# Side-chain changes in a nanobody modelled against a WbuC cupin domain

The target was the cupin domain-containing metalloprotein WbuC from Fastidiosibacteraceae: MKKIDHALMTAMAQNAKESPRLRAHHNFHAELSDLVNRLAIHLKKGTYIRPHRHSESHKWELIIALKGQMGVLIYDDMGVTVDKFVLGADGDTLGFEMKPNTWHALYAISEDALFFEVKPGPFTPTAEDDFAKWAPKEGDKEVVDFMRWQELAKVGESYS

The starting binder was a 123-residue nanobody (VHH): EVQLVESGGGVVQPGRSLRLSCAASGFIFRLDSMHWVRQAPGKGLEWIGNIFSGGGTYYNPSLKSLVTISRDDSTNTLYLQMNSLRAEDTAIYYCARSYDDDPDWPIEYLQSWGKGTLVTVSS

Predicted starting complex, target first:
Amino acid sequence: MKKIDHALMTAMAQNAKESPRLRAHHNFHAELSDLVNRLAIHLKKGTYIRPHRHSESHKWELIIALKGQMGVLIYDDMGVTVDKFVLGADGDTLGFEMKPNTWHALYAISEDALFFEVKPGPFTPTAEDDFAKWAPKEGDKEVVDFMRWQELAKVGESYS
Amino acid sequence: EVQLVESGGGVVQPGRSLRLSCAASGFIFRLDSMHWVRQAPGKGLEWIGNIFSGGGTYYNPSLKSLVTISRDDSTNTLYLQMNSLRAEDTAIYYCARSYDDDPDWPIEYLQSWGKGTLVTVSS
Repeated sequence: MKKIDHALMTAMAQNAKESPRLRAHHNFHAELSDLVNRLAIHLKKGTYIRPHRHSESHKWELIIALKGQMGVLIYDDMGVTVDKFVLGADGDTLGFEMKPNTWHALYAISEDALFFEVKPGPFTPTAEDDFAKWAPKEGDKEVVDFMRWQELAKVGESYS
Repeated sequence: EVQLVESGGGVVQPGRSLRLSCAASGFIFRLDSMHWVRQAPGKGLEWIGNIFSGGGTYYNPSLKSLVTISRDDSTNTLYLQMNSLRAEDTAIYYCARSYDDDPDWPIEYLQSWGKGTLVTVSS
């Protein structure tokens, strides 16, 4: 039995704080080959999740907020924002599900945010073509300006 | 304070097996992913594999048939079992902590390393 309890949430928050990426994953699936991947992800404000997609035809993804608030951006292939909303455990939108091939990114609005993710397995590494070429790589100097754009972006806009 | 202490290294003959241990303290061991990495003389770091908080493992494909990683969460101990050792397996073996279960961690971003234990495979 695996619980999402306060001990787990506290440990994940601490790991995210100490991590150079300012986020931490906790897998509920025992093996990467499991047919359904289930994981919790803690975000610290300032973490950068490069816009990406899951291009395999069965790779839907369900995301449910457990703590705090996050911004969600959905893009087209060219990086134009096609949807943007706030995901939050205490807000109007508590969760969402994406079809395969959906370009998306999340960013933390609150200092700490936690969500749960369910997606089909087996795990496959994200291919380079499934990371958005119009967005900076993790660690690039442009990340700070890009993240500011994500916070201010409106539907119909793209980073240039 | 996070501490990782490797043990079990030494001189072994080719073809023999060896089990290394890593004693962990200063964090909630059962909730973290743990890694083994080695460095042969004059070479760069080579990732061996990891074990997730749930016990699942993921190995360097070139080493997968030669090694087994396990953990004992009741004693906060990480293990590396190596079989059919060869001279090219001579290296310093390190345990390391990643702060989460993300399988895509680059080796250079692993945090909290042990000081290593030397394994010498020699007749």

All structures and effects on binding described here were computed, and none was measured. Residues are numbered sequentially along each chain, not by an antibody scheme.

The site comprised a target helix bearing A11, N15 and E18, a loop from S19 to R21, a strand running through H25 to N27, and nearby loop residues including A30, L32 and F123. The binder's CDR1 met the helix, CDR2 lay by target A30 and L32, and CDR3 stretched from the helix along the strand.

## The CDR2 turn

The first mutant combined G54P and G55V, replacing glycines that only grazed target K2 and A30, respectively. It was predicted to bind far less strongly than the start, and no reliable pose emerged. Proline and valine restrict the backbone, so the turn may have needed a shape that glycine adopts more easily.

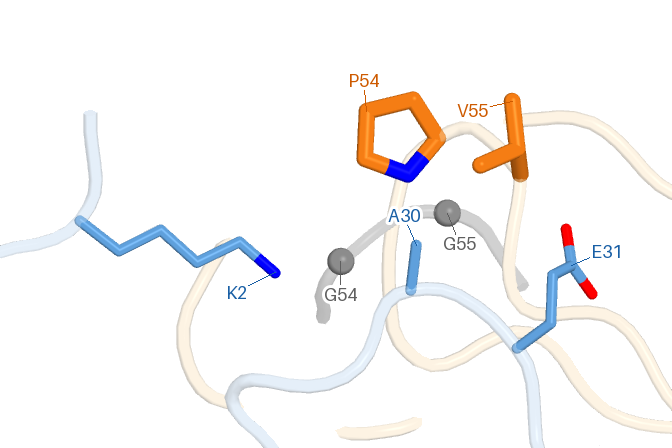
G54P and G55V laid onto the earlier pose near target K2, A30 and E31, with old side chains gray, new ones orange and target residues blue. Here and below, any dashes link polar atoms that lie close in one sampled model; only those that persist from model to model count as bonds in the text.

## CDR3 and the target loop around R21

Y99R replaced a tyrosine that lay against target N15, E18 and S19 and hydrogen-bonded to N15 through its backbone. The predicted interaction suffered greatly. The binder could not be placed with confidence, suggesting that a flexible cation was a poor substitute for a flat ring at the helix end, even beside acidic E18.

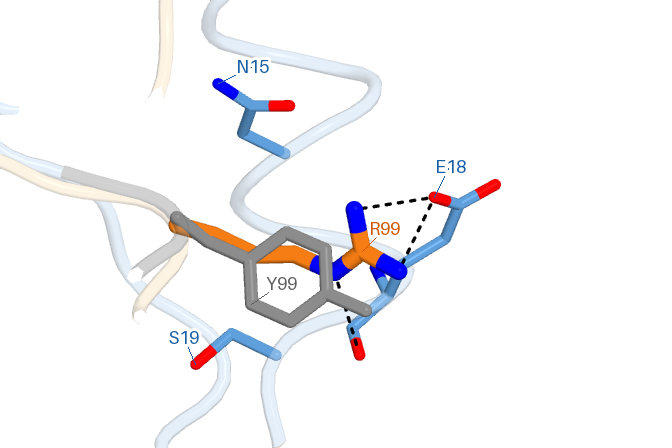
Y99R with target N15, E18 and S19.

D102Q and D104F were made together. Binder D102 had formed a salt bridge with target R21 and rested on H25, while D104 only brushed target F123 and P125. The pair appeared detrimental to predicted binding. Q102 hydrogen-bonded to R21 and H25, and F104 met F123, but salt bridges from binder R97 to target E18 and binder D100 to R21 also vanished. Lost charge pairing may have outweighed the added packing.

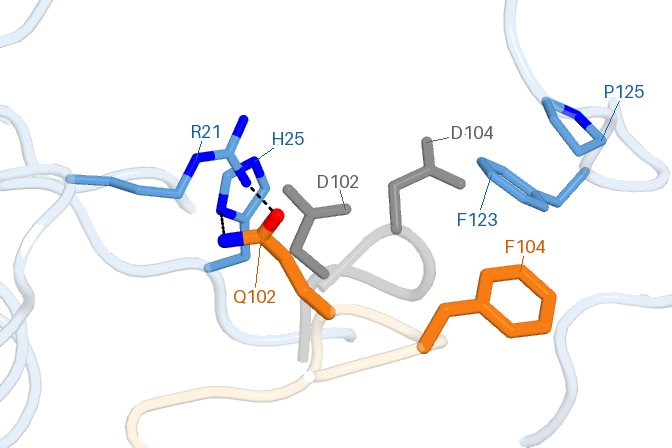
D102Q and D104F with target R21, H25, F123 and P125.

W105Q removed an indole that covered target P20 and R21. Following this change, the binder was expected to bind more weakly. Q105 hardly reached R21, and despite new packing elsewhere, binder R97 and D100 lost their salt bridges. The broad ring had probably helped seat CDR3 against this loop.

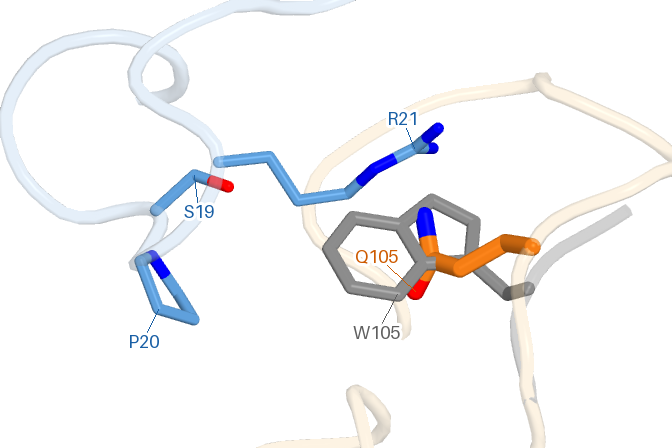
W105Q with target S19, P20 and R21.

The next mutant paired S33Q in CDR1 with Q111G in CDR3. S33 had no lasting target contact, whereas Q111 touched target P20. This mutant was predicted to bind more strongly, and it became the best design so far. Neither new residue held a contact, but binder I28 reached target A11 and the D104 backbone hydrogen-bonded to target R21. Some contacts lapsed, including binder D100's salt bridge. The loops may have resettled, although neither change could be credited separately.

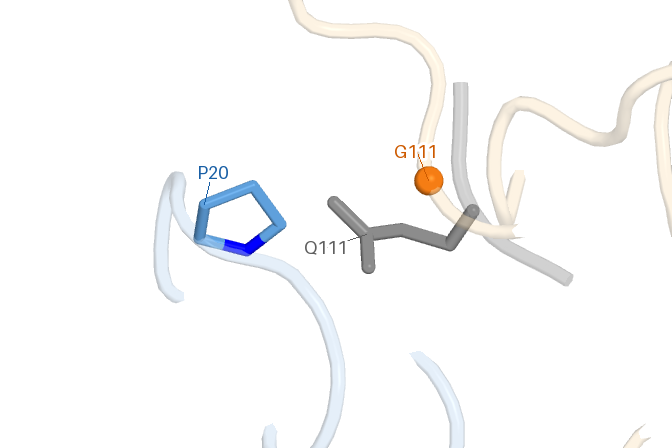
Q111G with target P20.

## The CDR3 core

On this new background, Y99N replaced the ring lying across target E18, S19 and P20, at a position whose backbone still bonded to N15. The modelled interaction suffered severely, leaving no dependable pose. Since asparagine fared as poorly as arginine, the position seemed to require tyrosine's aromatic surface more than a polar group.

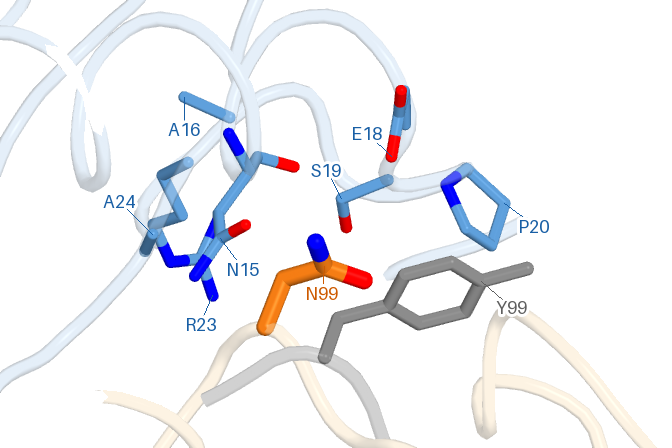
Y99N with target residues including N15, E18, S19 and P20.

R97N and D102V neutralized two residues that formed salt bridges with target E18 and R21, respectively; D102 also touched H25. Together they appeared highly detrimental to computed binding. No trustworthy pose was obtained. Removing both complementary charges was a plausible cause, but their individual shares were unknown.

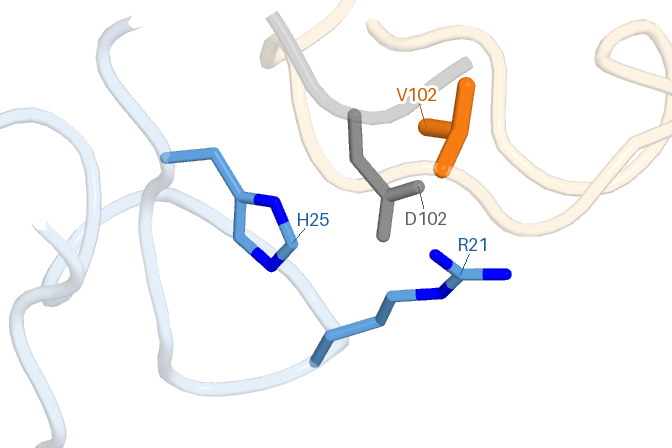
D102V laid onto the earlier pose beside target R21 and H25.

P103L altered a proline nestled against target L32 and F123. Following the change, predicted binding was much weaker, and the binder's placement was uncertain. Leucine is also nonpolar, so the loss pointed to proline's compact shape or its stiffening of the loop.

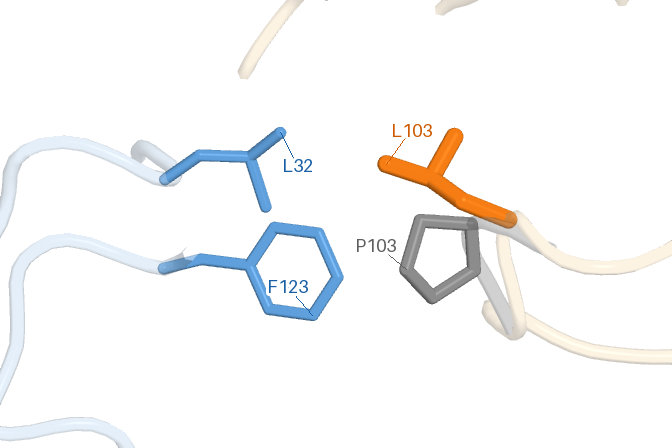
P103L with target L32 and F123.

D100S shortened a residue that contacted target A24 and H25 and hydrogen-bonded to the H25 backbone. The mutant was predicted to bind more strongly and was carried forward. S100 kept that bond and the A24 contact, binder R97 regained a hydrogen bond to target N15, and Y109 settled against target P20 and R21. The aspartate had already lost its salt bridge, so serine probably served the strand without the cost of burying an unpaired charge.

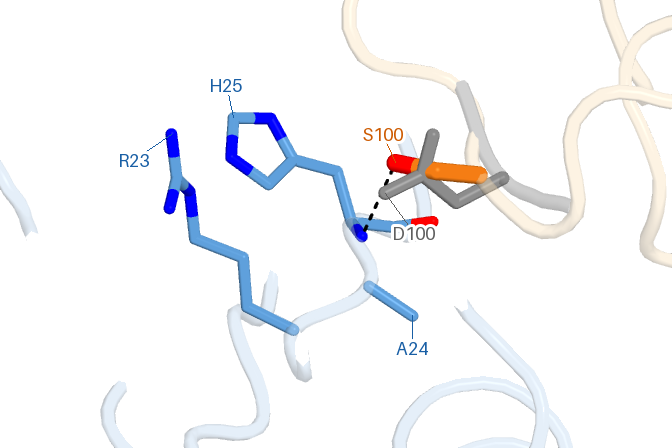
D100S with target R23, A24 and H25.

## The rim of the interface

In CDR1, I28L exchanged the isoleucine touching target A11 for its isomer. The predicted interaction was essentially unaffected, and isoleucine was retained. L28 only skimmed A11, which suggested that this contact contributed little.

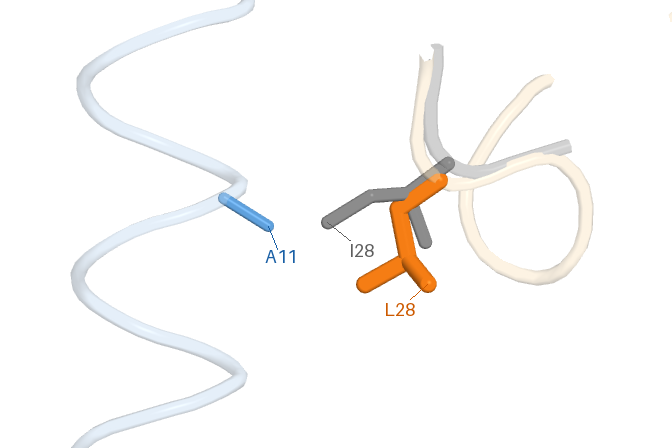
I28L with target A11.

G54W put a large ring on a CDR2 position that had scarcely touched target A30. It appeared strongly detrimental to modelled binding. Yet W54 packed against target K2, H29, A30 and E31 and hydrogen-bonded to the N27 and H29 backbones, so its own contacts did not explain the result. Binder D104 lost its bond to target R21, and, as with the earlier proline, replacing glycine may have strained the turn.

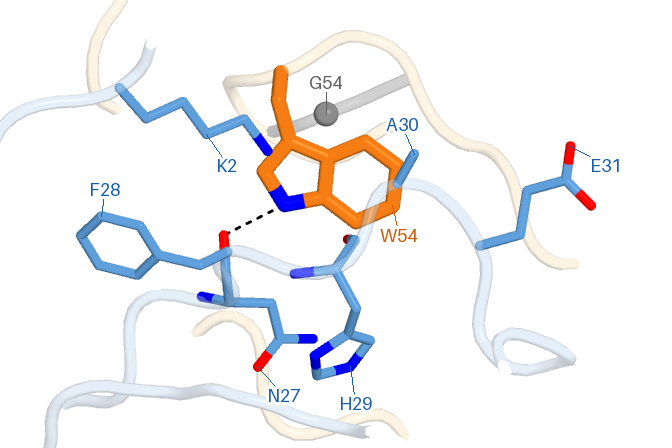
G54W with target K2 and N27 through E31.

Y109W enlarged a CDR3 ring that rested on target P20, R21 and E138. Afterward, the binder was expected to bind about as strongly as before, and tyrosine stayed. Tryptophan reached the same residues, so either aromatic ring apparently covered this patch adequately.

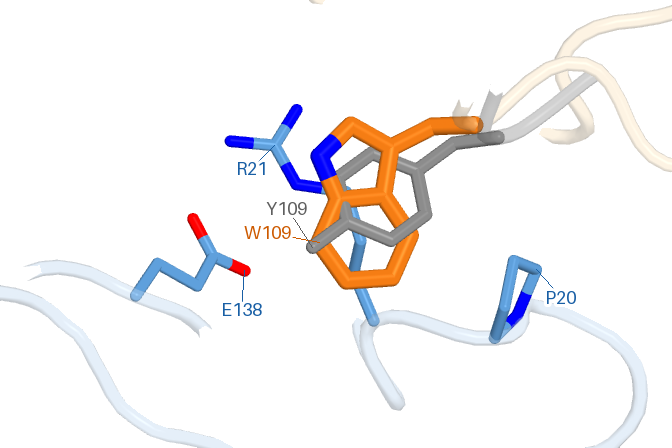
Y109W with target P20, R21 and E138.

I28M was combined with G56H. Binder I28 had touched target A11, and G56 had shared a backbone-to-backbone hydrogen bond with target A30. This mutant was predicted to bind less strongly. M28 preserved its contact, whereas H56 lost the bond and leaned on target E31, and binder D104 again released target R21. The missing hydrogen bonds were a possible cause, though neither change was tested alone.

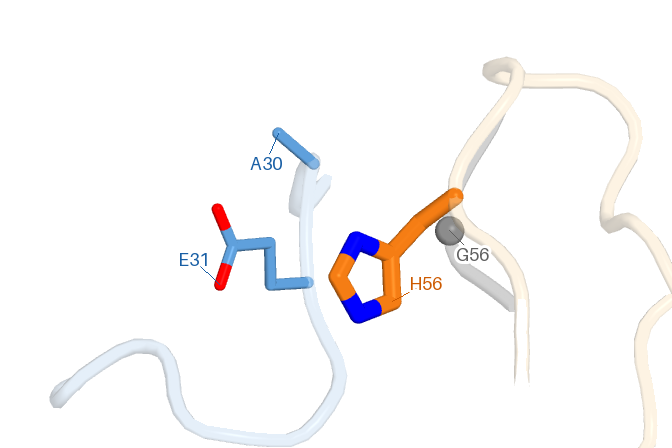
G56H with target A30 and E31.

## The bases of CDR1 and CDR3

Q33S restored the original CDR1 serine, and the accompanying S98G removed a CDR3 side chain. Neither old residue had steadily touched the target. The computed interaction benefited greatly, making this the best design so far. The new residues likewise made no stable contact, but the binder's L31 backbone bonded to target N15, S53 bonded to target H26, and Y58 reached target F123. Binder I28 left A11, and D32 lost its hydrogen bond to N15. The gain was presumably indirect, perhaps through better seating of the loops, and could be assigned only to the pair.

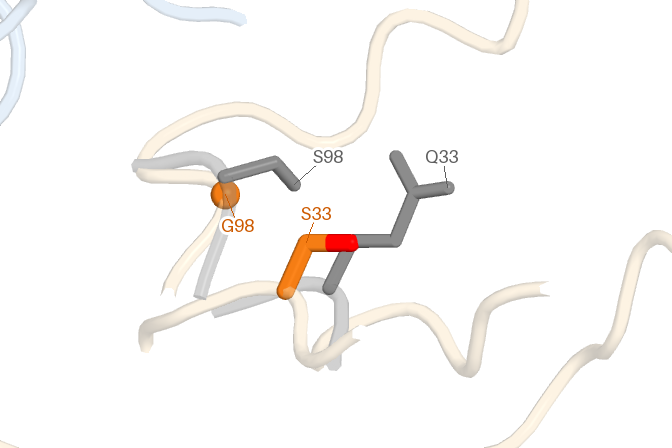
Q33S and S98G, with no target residue near enough to be drawn.

D32Y and G56S then replaced two lightly engaged binder residues, D32 beside target N15 and G56 beside target A30 and E31. The combination appeared very detrimental to predicted binding. Y32 hydrogen-bonded to N15, and S56 made a backbone bond with A30. However, binder L31 and R97 lost their bonds to N15, and Y58 left target F123. The new contacts may have displaced a more favorable arrangement.

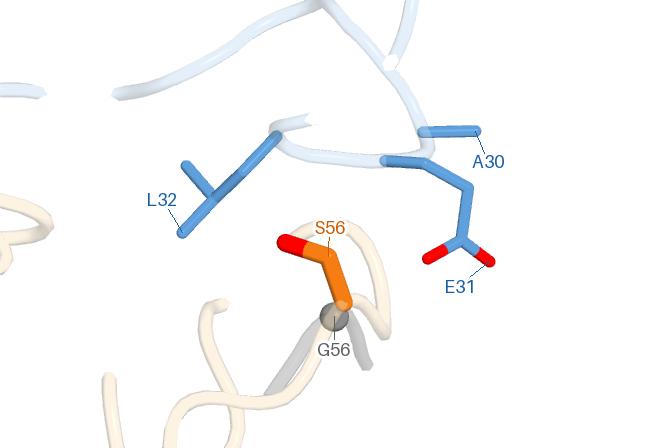
G56S with target A30, E31 and L32.

## The CDR3 tip and its neighbors

D32Y was also paired with P103L. Binder D32 had been just within reach of target N15, and P103 had sat against target L32 and F123. Following these changes, modelled binding was far weaker. Y32 lay on target A11 and N15, both of which binder L31 relinquished, and L103 retained only F123. P103L alone had been damaging earlier, so the tyrosine's share remained unclear.

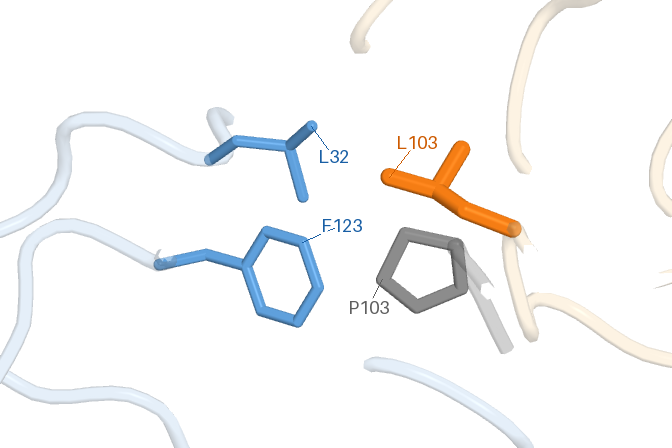
P103L with target L32 and F123.

W105S removed the ring that now lay over target S19 and R21. The mutant was predicted to bind far less strongly. S105 made no persistent contact, the pose shifted, and hydrogen bonds from binder R97 to target N15 and binder D104 to R21 disappeared. As with glutamine, a smaller polar residue seemed unable to replace the indole's support.

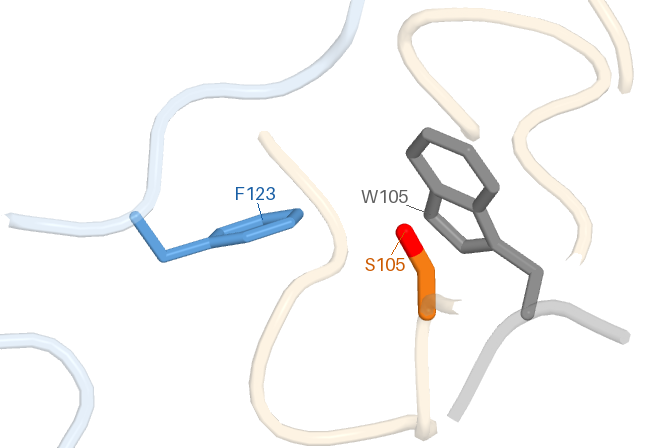
W105S near target F123, with the old binder laid onto the new pose.

## What the target favored

The best design overall came from the Q33S and S98G mutant. It differed from the start by S98G, D100S and Q111G, had a confidently modelled interface, and was predicted to bind far better.

Its sequence was: EVQLVESGGGVVQPGRSLRLSCAASGFIFRLDSMHWVRQAPGKGLEWIGNIFSGGGTYYNPSLKSLVTISRDDSTNTLYLQMNSLRAEDTAIYYCARGYSDDPDWPIEYLGSWGKGTLVTVSS

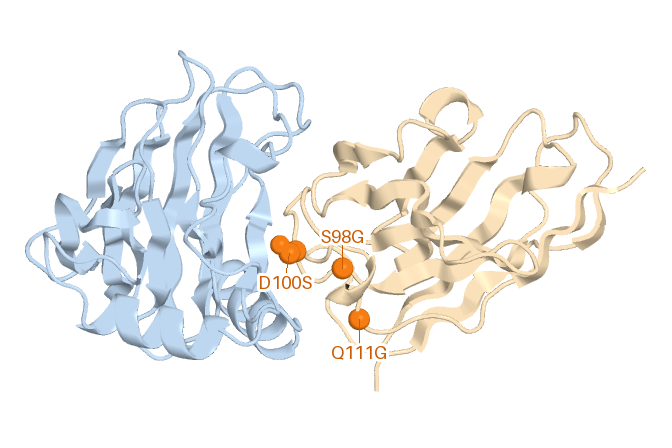
The final complex, with the target pale blue, the binder pale orange and side chains that differ from the start as orange spheres.

The predictions favored an interface carried by CDR3. Binder R97 and D102 supplied charges opposite to target E18 and R21, while aromatic Y99 and W105 covered the helix end and adjoining loop. Binder D101 and a small, neutral S100 hydrogen-bonded along the target strand. Compact P103, together with binder F52 and Y58, met the nonpolar patch of target L32 and F123. Binder position 109 accepted tyrosine or tryptophan, and position 28 accepted isoleucine or leucine. Glycines at 98 and 111 were favored, though each was tested only with a second change.

The predictions disfavored replacing the binder's rings at 99, 103 or 105 with the nonring side chains tried, or giving up its paired charges. Every mutant that replaced a CDR2 glycine or placed tyrosine at binder position 32 also fared worse, although most carried two changes. Added bulk at the rim brought no predicted benefit, even when it created new contacts.